Interviewer: This site on CutA, a divalent-cation tolerance protein from Anaplasma phagocytophilum, mixes charged helix surfaces with loops bearing prolines, aromatic rings and exposed backbone. How does a nanobody complement such varied chemistry?

The target sequence is MSSTLLLIYTTMPDHDSARNMSELLLREKLISCSNIINGITSMYIWNGDINTSTECIVIMKTTASLYEDIAKKIKELHPYNTPAIFSIPTHNCDPEFLKWVNSSTDRDIDC

The starting nanobody is EVQLVESGGGVVQPGGSLRLSCVASRIIVRDHGMAWYRQTPGNQRDWLATISKTGGTMYADSVKGRFTVSRDNAKNTVYLQMNSLRPEDTALYYCRDVQNNYWGQGTLVTVSS

Predicted starting complex, target first:
């Protein structure tokens, strides 16, 4: 059975701004929850050299229909010029959890 | 290379206002996410506010409604307007270019009677 649960990945430069962005998305019912993983080491090539920084990973759970709205909102708030924003579709999801995700992101009626 | 110079700190009575400025060189602030932090002795720097390159703003709960971040592209300057100041706002205030992780030297704000 195909899953409608979507994970959205981004990174943030620090815990408090990651938490604040998550709160904004939650209050707008764009996501059902956010998991913030602090203290990650990010490595990448910049100007021919390996660069290292400390960041937070933010993993959000939502429905596929909301991806474009979420990506737009994250881009509007994000302090990076080109933030990493992408989604991961899930293959299977526990039905009760999926029901909760759907109700948590029902922007019109269900609260 | 990149330099961020904060100014506008000082001593103010509770309930007062201050406007901090952060003047940048070697970058164009319009094209960068910029942020304000503050630090008290013995503590980590606390995030206060961010202004993205598109103008979106975020605020920590402790300052929401009292502080406003903005920028003036003509002056290559980012501002932090601080209203309704409290003694617990006493700190060293830093400006940050978030993408490139550059920090200013800080400007001291003291709120006391």

Designer: All the structures and binding effects here are computed from modelled interfaces, not measured. Numbering runs sequentially along each chain, without an antibody scheme.

Initially, the binder's CDR2 lies against target Glu76, Leu77, Pro79 and Asn81, and reaches the helix carrying Asn20, Met21 and Leu24. CDR3 meets target Pro13 and the loop from Pro79 to Asn81. In the framework, binder Tyr37 hydrogen-bonds to target Asp14, and binder Trp47 covers target Asp16, Ser17 and Asn20.

Interviewer: I need a binder at least as good as the start. Does T54L, in CDR2, clear that bar?

Designer: Yes, it is predicted to surpass it. Binder Thr54 hydrogen-bonds to the backbone of target Glu76, whereas leucine rests against Lys75 and Glu76. Both have hydrocarbon stretches beneath their charged tips, and covering these probably outweighs the lost bond. This design becomes the current lead.

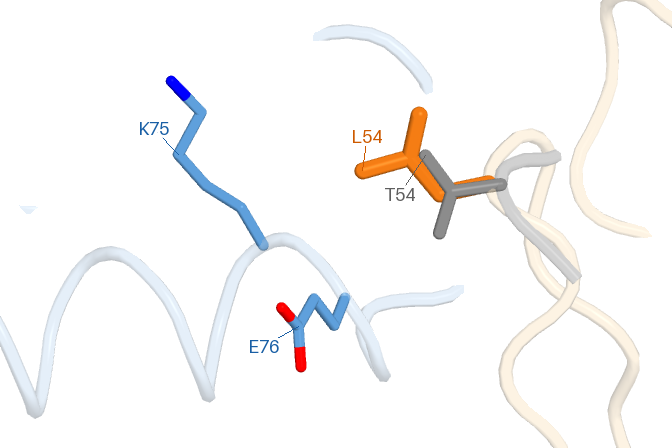
T54L beside target Lys75 and Glu76, with the old side chain gray, the new one orange and target residues blue, as in all close-ups. Only one of the repeated predictions is pictured each time, with dashes for its possible hydrogen bonds; a bond that most other predictions lack is treated as absent in the text.

Interviewer: What verdict would you give Y59L, also in CDR2?

Designer: Neutral; predicted binding is flat. Binder residue 59 hydrogen-bonds to target Asn20 through its own backbone, which leucine does just as tyrosine does. The ring seems to add little, and the lead is unchanged.

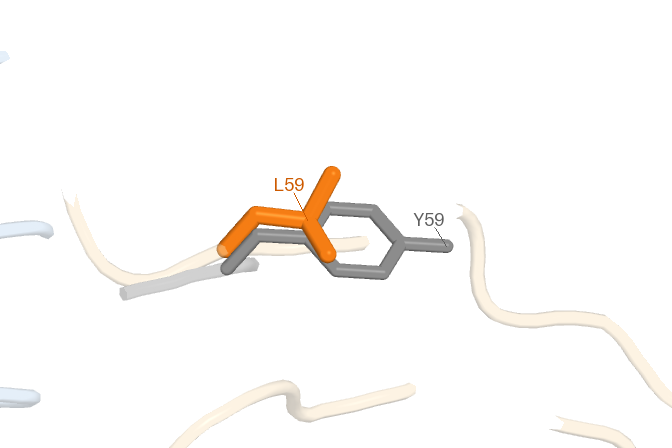
Y59L, with no target residue near enough to be drawn.

Interviewer: Does G56K, in the same loop, hold the target more tightly?

Designer: Seemingly not; its modelled grip loosens greatly. Binder Gly56 only grazes target Glu76, while lysine lies against Glu76 and Leu77. Binder Gln99 also loses contact with target Trp46. More local contact evidently need not help: the loop may depend on glycine's small size or backbone flexibility. Glycine stays.

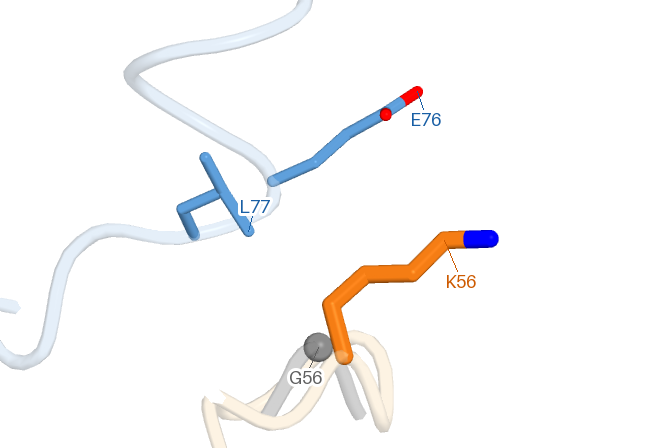
G56K with target Glu76 and Leu77.

Interviewer: Does G56R at least match the current lead?

Designer: No, it is predicted to fall far short. Unlike glycine, arginine presses against target Glu76 and Leu77 and forms a salt bridge with Glu76, but it also approaches the like charge of Lys73. Binder Lys53 loses its bond to the target Asn81 backbone, and binder Gln99 again leaves target Trp46. Since lysine also fares badly, I suspect a long, positive side chain disturbs how this loop sits.

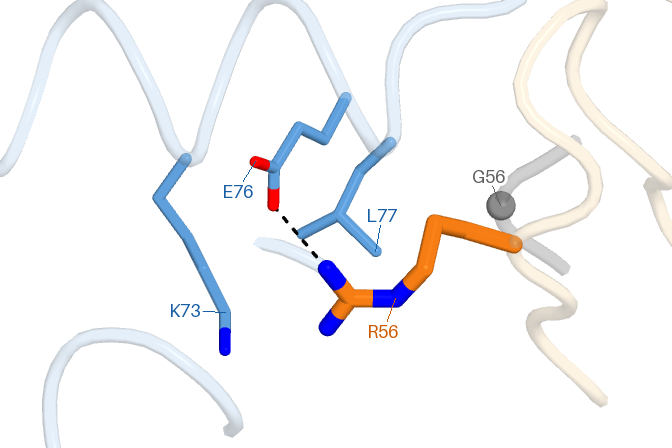
G56R with target Lys73, Glu76 and Leu77.

Interviewer: How do you judge V98K, in CDR3?

Designer: Very unfavourable; predicted binding drops sharply. Binder Val98 nestles among target Pro13, Pro79 and Tyr80. With lysine, the model finds no reliable arrangement, so I cannot describe new contacts. A charge is plausibly costly among those largely nonpolar rings. Valine remains.

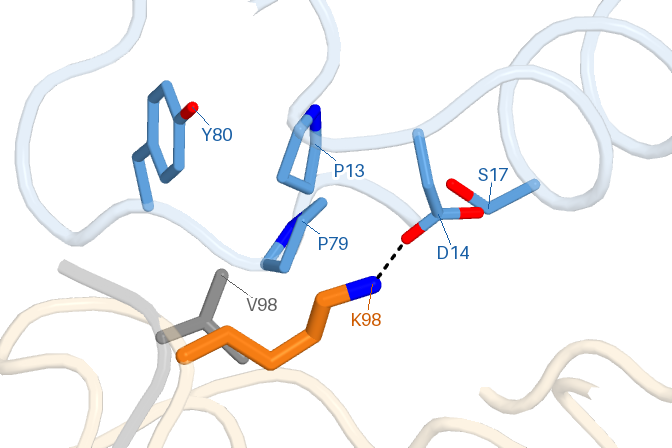
V98K with target Pro13, Asp14, Ser17, Pro79 and Tyr80.

Interviewer: Is the grip any tighter with T50D, in CDR2?

Designer: Seemingly not; it stays similar in the prediction. Threonine and aspartate both lean on target Pro79. Elsewhere, the backbone of binder Gly33 gains a hydrogen bond to target Asn81, and binder Gln99 gains one to the target Thr82 backbone while losing contact with Trp46. These shifts bring no clear gain, so threonine stays.

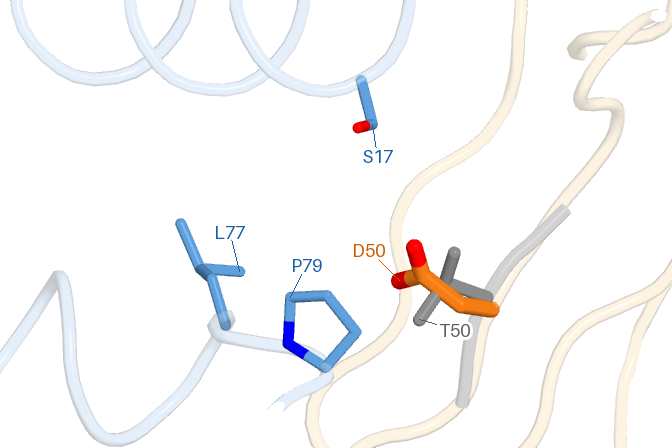
T50D with target Ser17, Leu77 and Pro79.

Interviewer: Does Q99V, in CDR3, meet the standard of the current lead?

Designer: No, it is predicted to fall short. Binder Gln99 lies against target Trp46, Tyr80 and Asn81 and hydrogen-bonds to the Asn81 backbone. Valine merely brushes Pro79 and Asn81. Binder Gly33 gains a backbone bond with target Pro79, but binder Lys53 loses its bond to Asn81. Valine is probably too short to reach the aromatic rings, and it is not kept.

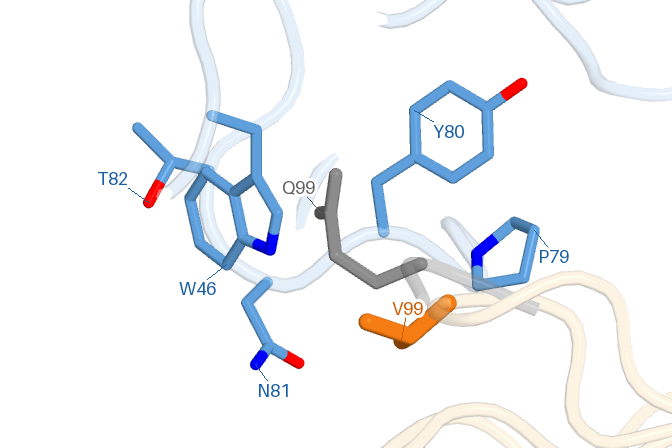
Q99V with target Trp46, Pro79, Tyr80, Asn81 and Thr82.

Interviewer: What is your verdict on V98L?

Designer: Strongly unfavourable; computed binding falls a long way. Leucine retains valine's contacts with target Pro13 and Pro79 but misses Tyr80. Binder Gln99 also leaves Tyr80, although it and binder Gly33 gain hydrogen bonds to target Asn81. Being hydrophobic is apparently not enough here, and leucine's shape may fit the hollow poorly. The lead keeps valine.

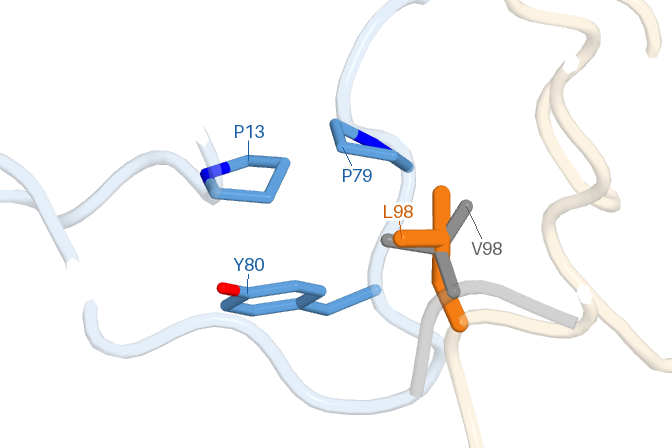
V98L with target Pro13, Pro79 and Tyr80.

Interviewer: Would K53R, in CDR2, hold on more firmly?

Designer: Apparently not; the expected grip is similar. Arginine preserves binder Lys53's hydrogen bond to the target Asn81 backbone, though it no longer rests against that residue. Either long donor seems adequate, so lysine stays.

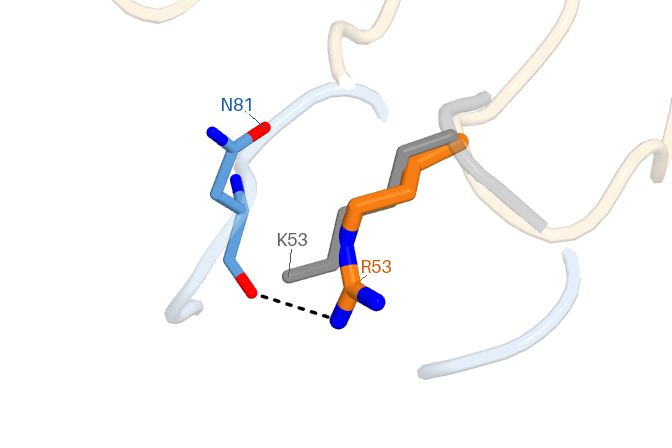
K53R with target Asn81.

Interviewer: Is T57V, in that loop too, at least as good as the current lead?

Designer: Yes, it is predicted to match it. Threonine and valine are similar in shape, and each only skims target Leu77. Replacing the hydroxyl with a methyl probably buries little extra surface, and the substitution is not carried forward.

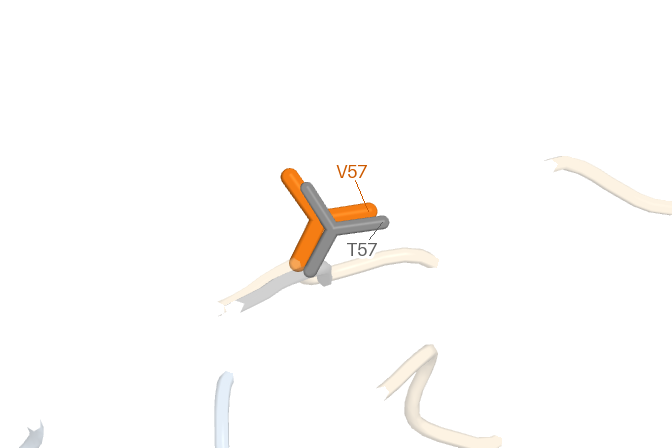
T57V, with no target residue within drawing distance.

Interviewer: How would you rate N100L, in CDR3?

Designer: Neutral; modelled binding is level. Binder Asn100 hydrogen-bonds to target Trp46, whereas leucine makes only glancing contact. Binder Gln99 slips off Trp46 too. Neither lost contact appears essential, but leucine offers no advantage, so asparagine remains.

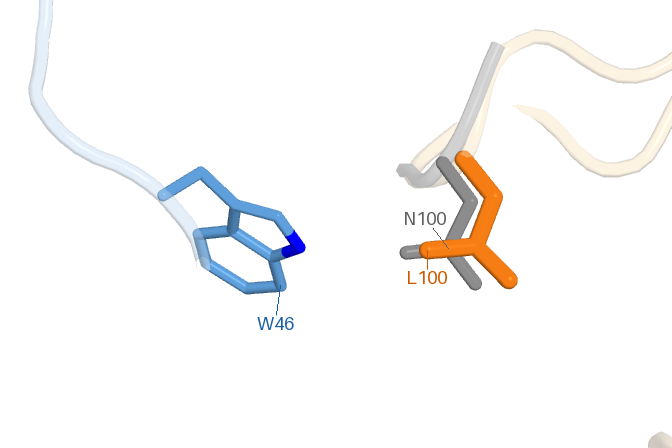
N100L with target Trp46.

Interviewer: Does D31N, in CDR1, tighten the hold?

Designer: Seemingly not; the predicted hold is much the same. Binder Asp31 hardly reaches target Asn81. With asparagine, the binder backbone hydrogen-bonds to that residue, while binder Gln99 loses target Trp46. The charge at position 31 seems to matter little, and the lead stands.

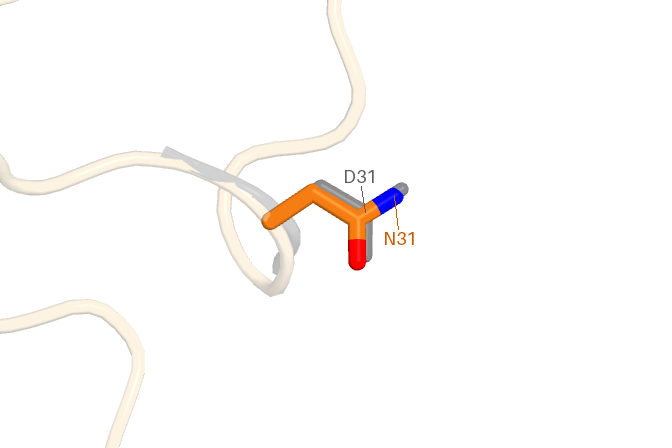
D31N, with no target residue close enough to appear.

Interviewer: Can V98Y keep up with the current lead?

Designer: Yes, the prediction puts them about level. Like valine, tyrosine contacts target Pro13, Pro79 and Tyr80. Binder Gln99 leaves Tyr80 and trades its bond to the Asn81 backbone for another with that residue. Size alone therefore cannot explain leucine's result. My inference is that position 98 needs to engage all three rings, as valine and tyrosine do. Valine is retained.

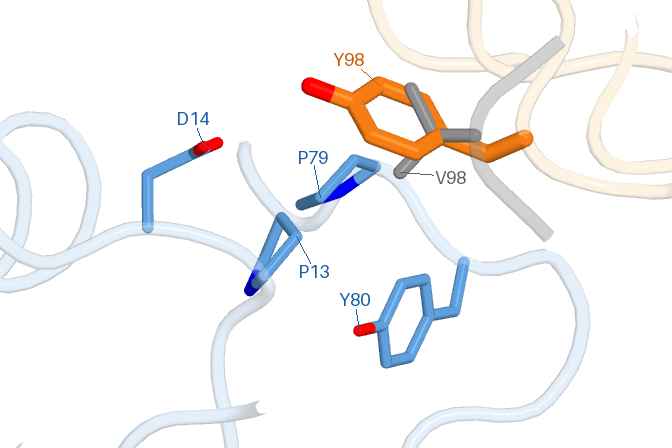
V98Y with target Pro13, Asp14, Pro79 and Tyr80.

Interviewer: And your verdict on Q99W?

Designer: Favourable; predicted binding goes up. Tryptophan gives up glutamine's hydrogen bond to the target Asn81 backbone, but keeps contact with Trp46, Tyr80 and Asn81 and extends to Thr82. Its broad ring probably covers this aromatic patch better than glutamine, while valine scarcely reaches it. The current lead now carries T54L/Q99W.

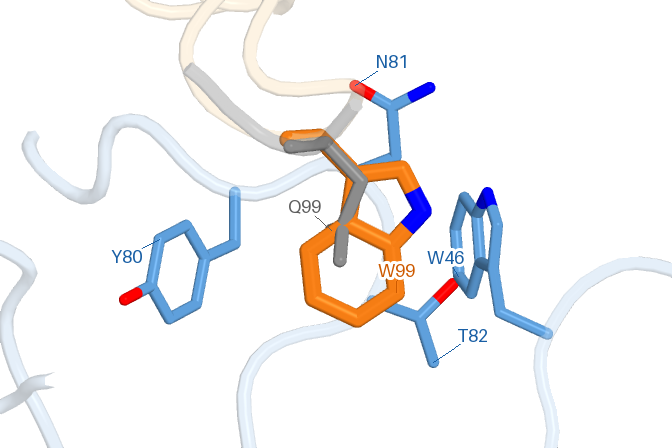
Q99W with target Trp46, Tyr80, Asn81 and Thr82.

Interviewer: Does L54D, back in CDR2, grip more tightly than that lead?

Designer: Seemingly not; the computed grip loosens. Binder Leu54 lies along target Lys75 and Glu76, but aspartate barely meets either and makes no salt bridge with the lysine. That supports the idea that nonpolar coverage matters here, and a negative charge near Glu76 may also be unwelcome. Leucine stays.

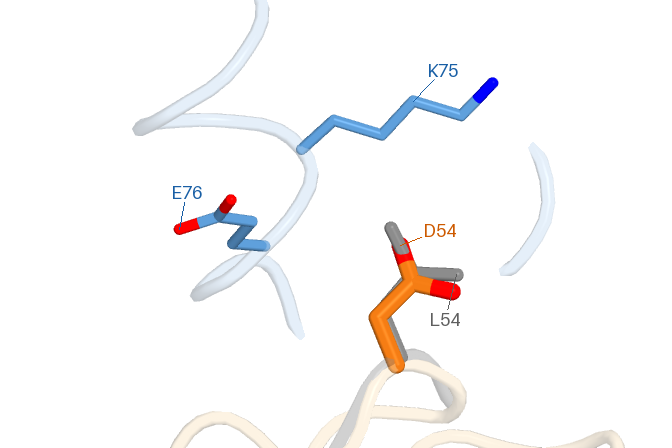
L54D with target Lys75 and Glu76.

Interviewer: With Trp99 present, does T50D clear the bar?

Designer: Yes, it is predicted to match the lead, as before. Aspartate preserves threonine's contact with target Pro79. Binder Tyr37 gains close contact with target Asp14, and binder Asn100 with target Trp46, without a clear benefit. Threonine is kept.

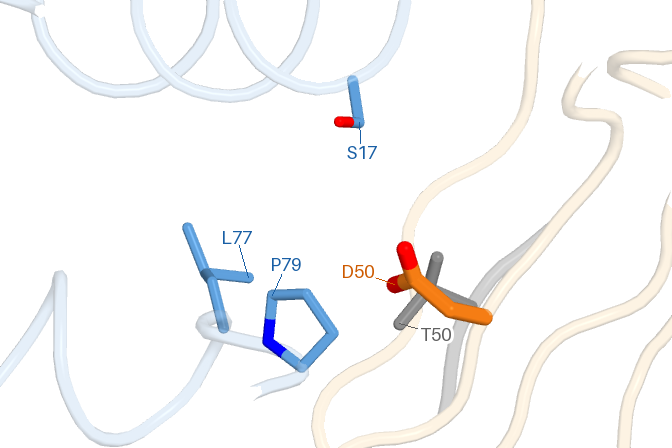
T50D in the Trp99 background, with target Ser17, Leu77 and Pro79.

Interviewer: Which design comes out best overall?

Designer: T54L/Q99W. It is predicted to bind far better than the start, with a confidently modelled interface, and each substitution helps when introduced separately along the way.

Its sequence is EVQLVESGGGVVQPGGSLRLSCVASRIIVRDHGMAWYRQTPGNQRDWLATISKLGGTMYADSVKGRFTVSRDNAKNTVYLQMNSLRPEDTALYYCRDVWNNYWGQGTLVTVSS

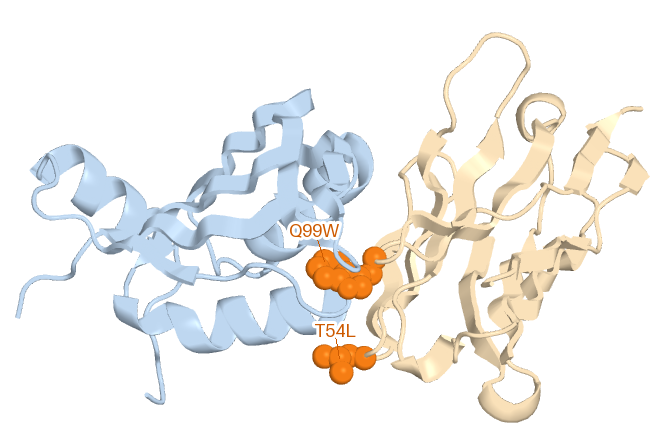
The whole final complex, with the target pale blue, the binder pale orange and the side chains that differ from the start as orange spheres.

Interviewer: So what does this target want from a binder?

Designer: The predictions favor well-fitted nonpolar contact at three binder positions: leucine at 54 along target Lys75 and Glu76, valine or tyrosine at 98 among target Pro13, Pro79 and Tyr80, and tryptophan at 99 across target Trp46, Tyr80, Asn81 and Thr82. They also favor glycine at 56, whose backbone bonds to that of target Glu76 in the final model, and accept lysine or arginine at 53 as a donor to the target Asn81 backbone.

Binder Tyr37, Trp47, Ser52 and Met58 supply further contacts, and binder Asp61 pairs with target Arg19 while lying near the like-charged Glu23, but none of these is varied. Binder positions 31, 50, 57, 59 and 100 tolerate the substitutions tried without gaining from them.

The predictions disfavor long, positive side chains at 56, lysine or leucine at 98, valine at 99 and aspartate at 54. On this surface, they tend to reward a side chain whose shape suits its patch over an extra hydrogen bond or salt bridge.